# Designing a Nanobody Against a Rieske Domain-Containing Protein

The target is a Rieske domain-containing protein from Hymenobacteraceae.

Target sequence: MLTGFVACDETTDNPIIPNVLVNEQINLTNIQYNALRRDNGYVYLKSGVKGIILLHKTGDTYAAFERNCPYRPFDDCAQVSMDPSGFFMSDSCCQSVFDLNGFVTGGPSPYPLKQYSTSLTGNLLYINN

Starting nanobody, numbered sequentially along the chain: QVQLQESGGGLVQAGGSLRLSCAASGSRISRNPNGWYRQAPGKQRELVAAINYDGQTNYANSVKGRFTISRDNAANTVYLQMNSLKPEDTAVYYCNVVKLSPGERIKEYWGQGTQVTVSS

All structures and binding outcomes described here are computed predictions rather than measurements.

## 1. A50→V

Relative to the starting design, A50→V is predicted to bind far worse. Binder A50, in CDR2, packs against S85 and F87 in a target loop. With valine there, no reliable bound arrangement emerges. The likely reason is that alanine's methyl group already fills the space, leaving no room for a branched side chain. The starting design remains the running best.

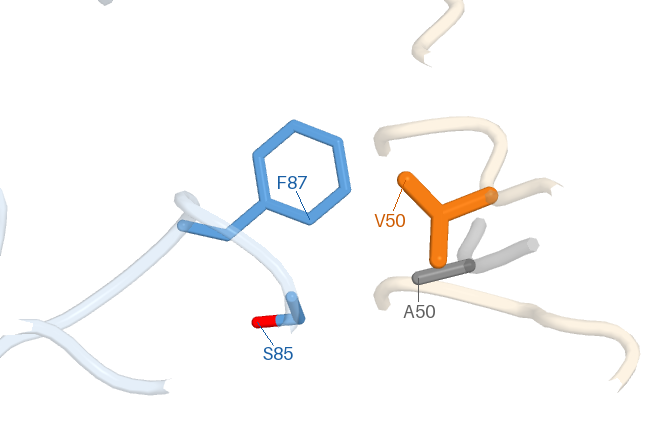
A50→V beside target S85 and F87, with the old side chain in gray, the new one in orange and target residues in blue. Here and below, any dashes link polar atoms that lie close in one sampled model; a bond that most other predictions lack is treated as absent in the text.

## 2. N52→D

The predicted effect of N52→D is a large loss of binding. Binder N52, also in CDR2, rests against target F87, whereas the aspartate variant cannot be placed on the target with confidence. The two side chains are nearly the same size, which suggests a chemical cause: a negative charge is costly to shield from water beside an aromatic ring. Asparagine stays.

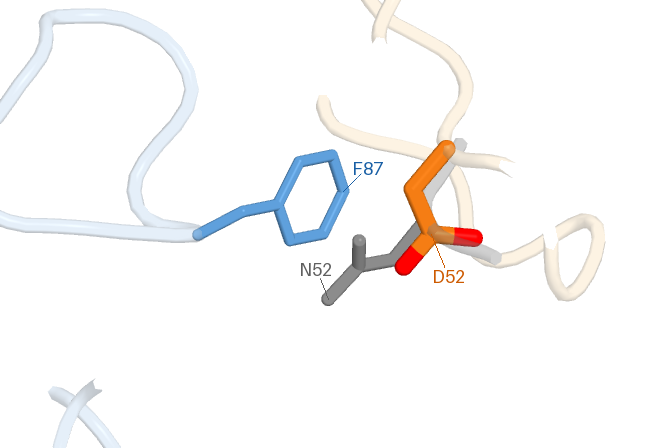
N52→D beside target F87.

## 3. P102→L + E108→Y

With P102→L + E108→Y in place, the nanobody is expected to bind the target better. Both positions lie in CDR3. Binder P102 only grazes target T105 and G106, while leucine packs against T105. Binder E108 holds a negative charge near the similarly charged target D83, and tyrosine exchanges that repulsion for a hydrogen bond.

Nearby, binder L100 gains contact with target F88, and binder I106 gains a backbone hydrogen bond to target Q95. Either replacement could account for the improvement, since neither is tried alone. Both enter the running best.

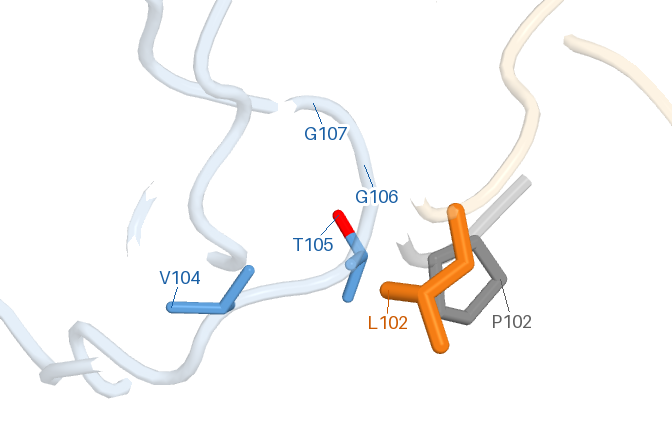
P102→L beside target V104, T105, G106 and G107.

## 4. P33→I

In the predictions, P33→I comes out ahead of the running best. Proline at this CDR1 position packs against target F88, and isoleucine reaches F87 as well. A larger hydrophobic side chain plausibly covers these neighboring aromatic rings more fully.

Binder I106 also picks up F88, although binder L47, L100 and L102 lose their packing against target S85, V97 and T105, respectively. The gain around the phenylalanines appears to outweigh these losses, and I33 is carried forward.

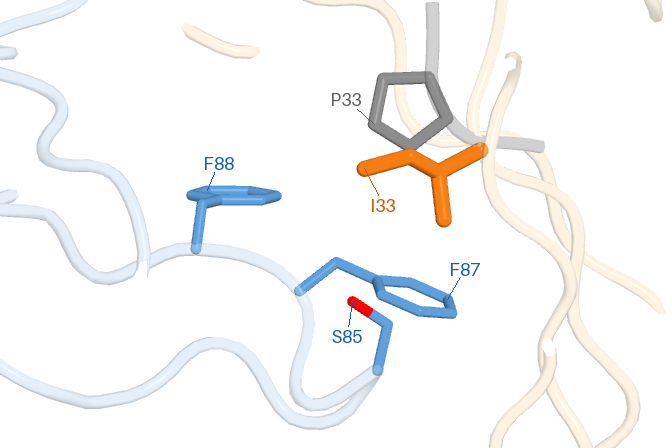
P33→I beside target S85, F87 and F88.

## 5. Q56→D

Applied to the running best, Q56→D is computed to be roughly neutral for binding. Glutamine and aspartate at this CDR2 position both pack against target F87. Aspartate is thus tolerated here, unlike at binder position 52, perhaps because its charge can stay in contact with water. The running best keeps Q56.

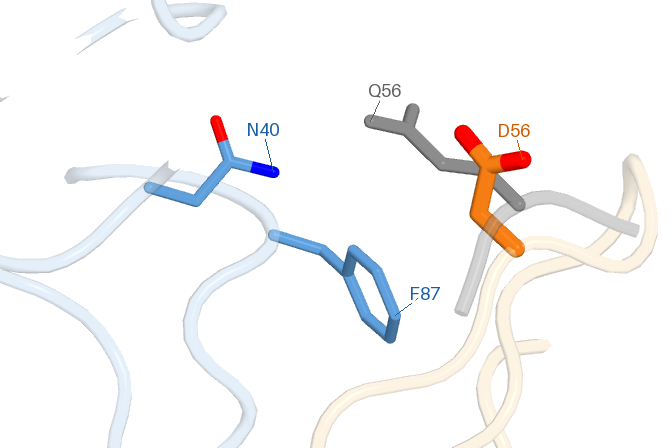
Q56→D beside target N40 and F87.

## 6. I51→H

Relative to the running best, I51→H is predicted to bind worse. Both the old and the new CDR2 residue merely brush target F87, so the contacts do not explain the loss. This position usually faces into a nanobody's core, where a polar ring might disturb the support for CDR2. Isoleucine is retained.

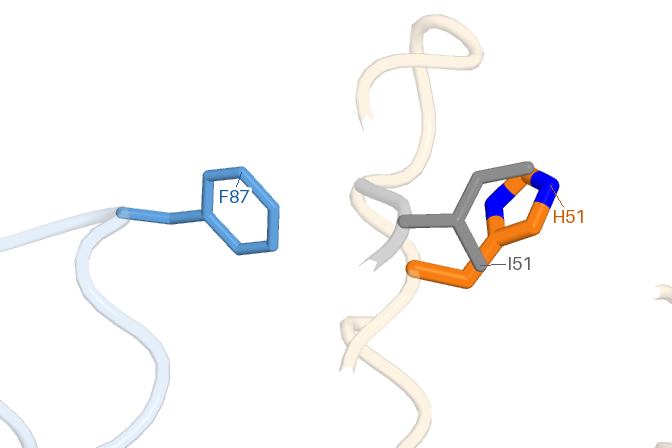
I51→H beside target F87.

## 7. I106→M

What I106→M does, in the model, is reduce binding. Binder I106, in CDR3, packs against target F88 and V97 and makes a backbone hydrogen bond to target Q95. Methionine keeps the packing and extends it to target S90 and Q95, but the hydrogen bond disappears. In the binder's framework, L47 regains target S85, while Y37 loses a hydrogen bond to that residue's backbone.

The wider reach of the flexible methionine may not repay the lost hydrogen bonds. The replacement is not kept.

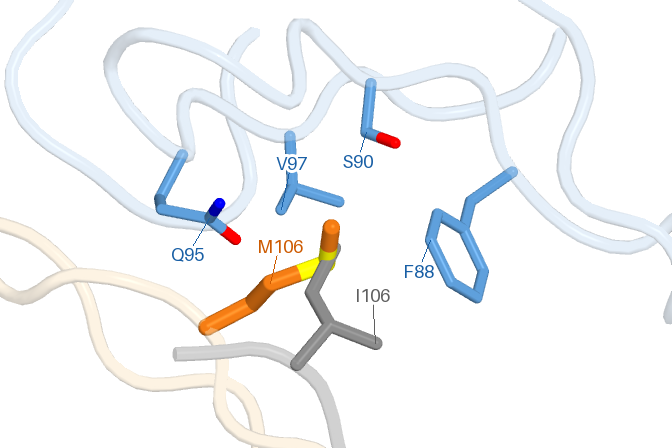
I106→M beside target F88, S90, Q95 and V97.

## 8. L100→F

With L100→F, the nanobody is expected to bind better than the running best. Leucine at this CDR3 position packs only against target F88, whereas phenylalanine spans F88, V97 and T105. Next to it, binder S101 gains a backbone-to-backbone hydrogen bond with target G107. The broad ring seems to fill a hydrophobic patch and settle CDR3 against the target loop.

Binder L47 recovers its contact with target S85, but there are costs too. Binder Y37 loses its hydrogen bond to the S85 backbone, binder I106 leaves target F88, and binder K64 comes near target R38, another positive charge. F100 joins the running best.

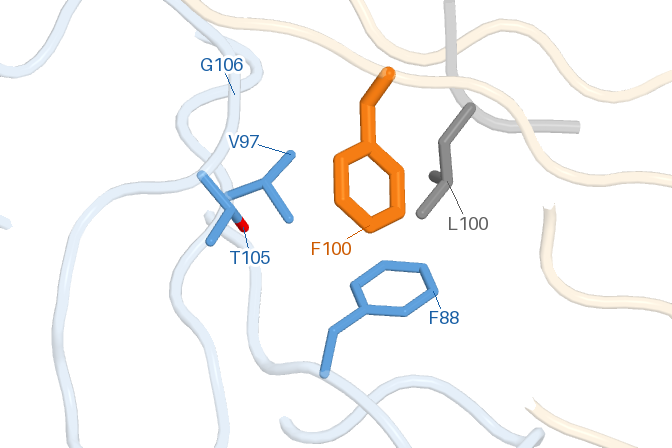
L100→F beside target F88, V97, T105 and G106.

## 9. F100→V

F100→V falls behind the running best in predicted binding. Valine still packs against target F88 and V97 but no longer reaches T105. The loss spreads along CDR3: binder S101 and G103 give up their backbone hydrogen bonds with target G107, and binder L102 loses contact with target V104. This supports the idea that a large side chain at position 100 holds the adjoining loop in place. Phenylalanine stays.

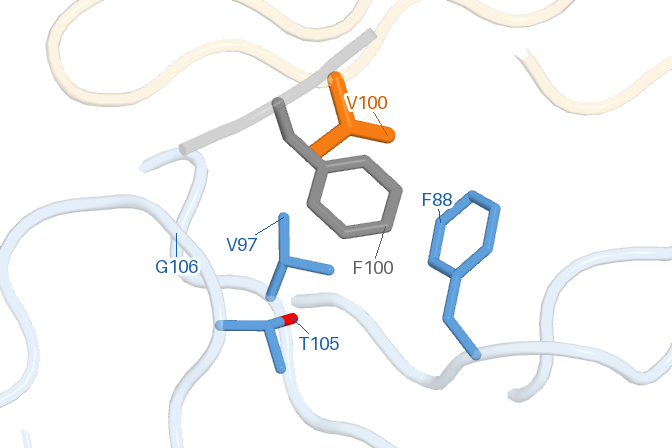
F100→V beside target F88, V97, T105 and G106.

## 10. F100→I + Y108→N

Applied to the running best, F100→I + Y108→N is computed to disfavor binding. Like phenylalanine, isoleucine packs against target F88, V97 and T105, and binder I106 regains F88. The shorter asparagine, however, loses tyrosine's hydrogen bond to target D83 and makes no lasting contact.

That missing bond is the most visible cause, but isoleucine may also cover the patch less well than a ring does. The effects cannot be separated, and neither replacement is kept.

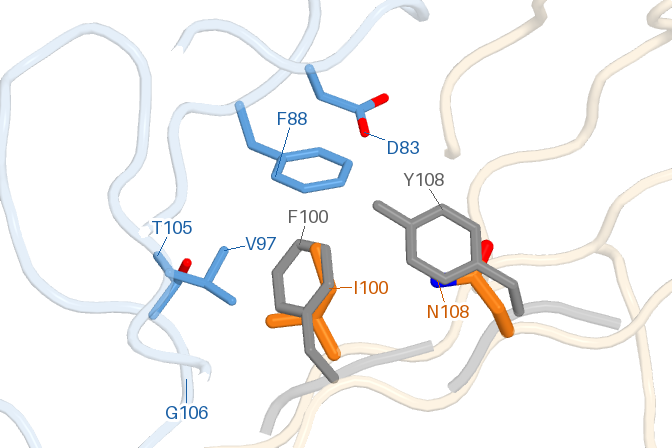
F100→I + Y108→N beside target D83, F88, V97, T105 and G106.

## 11. A50→L

Relative to the running best, A50→L is predicted to bind far worse. Alanine's close fit against target S85 and F87 gives way to a complex with no dependable arrangement. Valine and leucine branch at different points yet give the same result, so bulk itself is the probable obstacle. A50 remains.

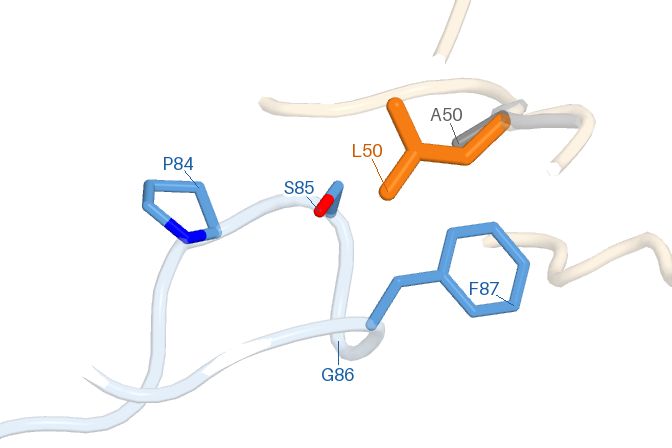
A50→L, laid onto the earlier design's pose, beside target P84, S85, G86 and F87.

## 12. I51→M

In the model, I51→M leaves binding about as it was. Methionine, like isoleucine, makes only glancing contact with target F87. Together with the histidine variant, this suggests that binder position 51 needs a hydrophobic side chain mainly for the nanobody's own structure. The running best keeps I51.

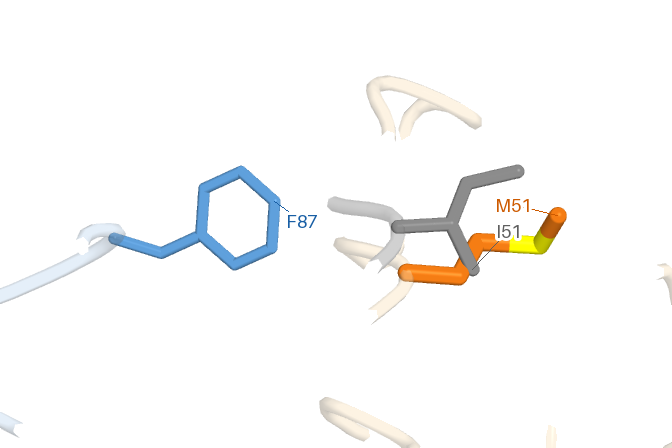
I51→M beside target F87.

## 13. I106→L

With I106→L in place, the nanobody is expected to bind better. In the running best, binder I106 now packs only against target V97. Leucine adds packing against target F88 and Q95, along with a backbone-to-backbone hydrogen bond to Q95. Binder L102 also gains a backbone-to-backbone bond with target T105.

Methionine, tried in an earlier background, reaches the same side chains but lacks the bond to Q95. Leucine's shape may allow packing and backbone pairing together. L106 is carried forward.

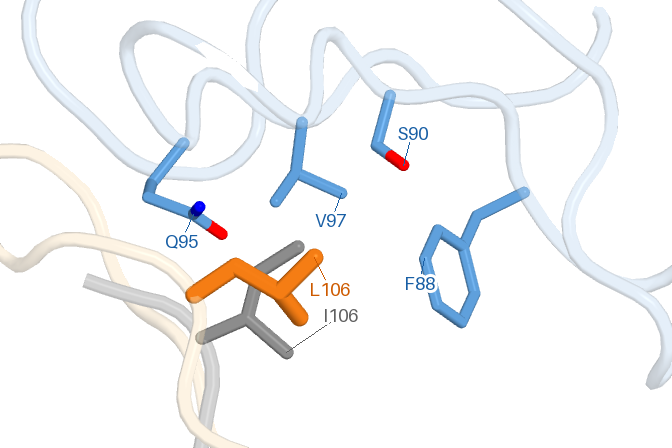
I106→L beside target F88, S90, Q95 and V97.

## 14. E104→K

E104→K comes out about level with the running best in predicted binding. This CDR3 residue meets target G107 through a backbone-to-backbone hydrogen bond, which lysine preserves. Reversing the charge probably matters little because the side chain takes no part in that contact. E104 stays.

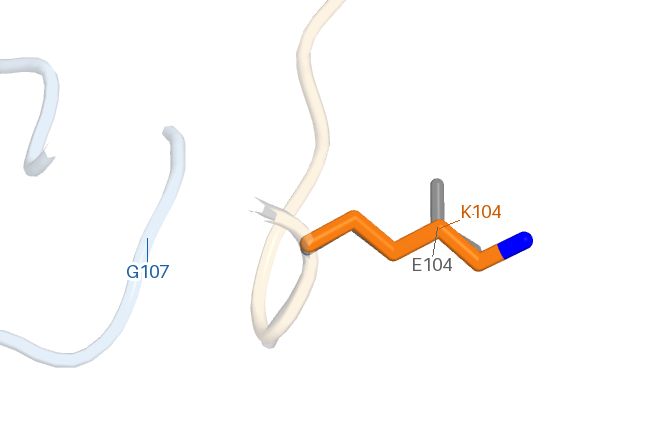
E104→K beside target G107.

## 15. L106→F + Y108→S

Applied to the running best, L106→F + Y108→S is computed to weaken binding sharply. Phenylalanine retains leucine's packing against target Q95 and V97 and the backbone bond to Q95, but touches target S90 in place of F88. Serine loses tyrosine's hydrogen bond to target D83 and finds no stable partner.

Binder L102 also loses its backbone bond with target T105, and moving binder K64 away from target R38 evidently does not compensate. A poorly fitting ring, the lost D83 bond or both could be responsible. Neither replacement is kept.

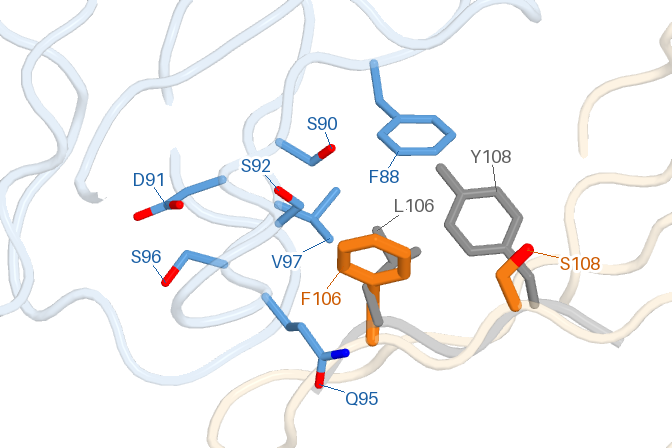
L106→F + Y108→S beside target F88, S90, D91, S92, Q95, S96 and V97.

## What the Target Wants From a Binder

The best design overall is variant 13, which carries P33→I + L100→F + P102→L + I106→L + E108→Y. It is predicted to bind far better than the starting nanobody, and its interface is modelled with confidence.

Final sequence: QVQLQESGGGLVQAGGSLRLSCAASGSRISRNINGWYRQAPGKQRELVAAINYDGQTNYANSVKGRFTISRDNAANTVYLQMNSLKPEDTAVYYCNVVKFSLGERLKYYWGQGTQVTVSS

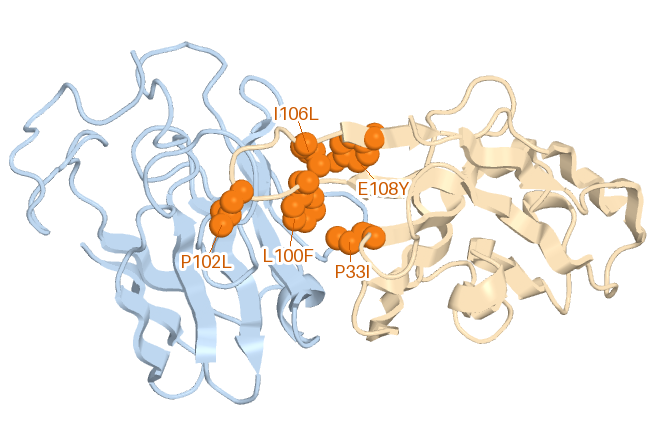
The whole final complex, with the target in pale blue, the binder in pale orange and the side chains that differ from the start as orange spheres.

The predictions favor hydrophobic coverage of target F87, F88 and V97. On the binder, this means isoleucine at 33, a large aromatic ring at 100 and leucine at 106. They also favor a CDR3 whose backbone pairs with target Q95, T105 and G107. Leucine at binder position 102 and a tyrosine at 108 that reaches target D83 belong to this arrangement, although their separate contributions are unresolved.

Around target S85 and F87, the predictions favor keeping binder A50 small and binder N52 uncharged. Binder N58, which is never varied, adds a hydrogen bond to the S85 backbone. Binder position 51 accepts isoleucine or methionine, while positions 56 and 104 tolerate the charge changes tried.

The replacements to avoid, by these predictions, are above all added bulk at binder position 50 and aspartate at 52, followed by histidine at 51, valine at 100 and methionine at 106. Short polar residues at 108 also look unfavorable, though they appear only alongside other replacements.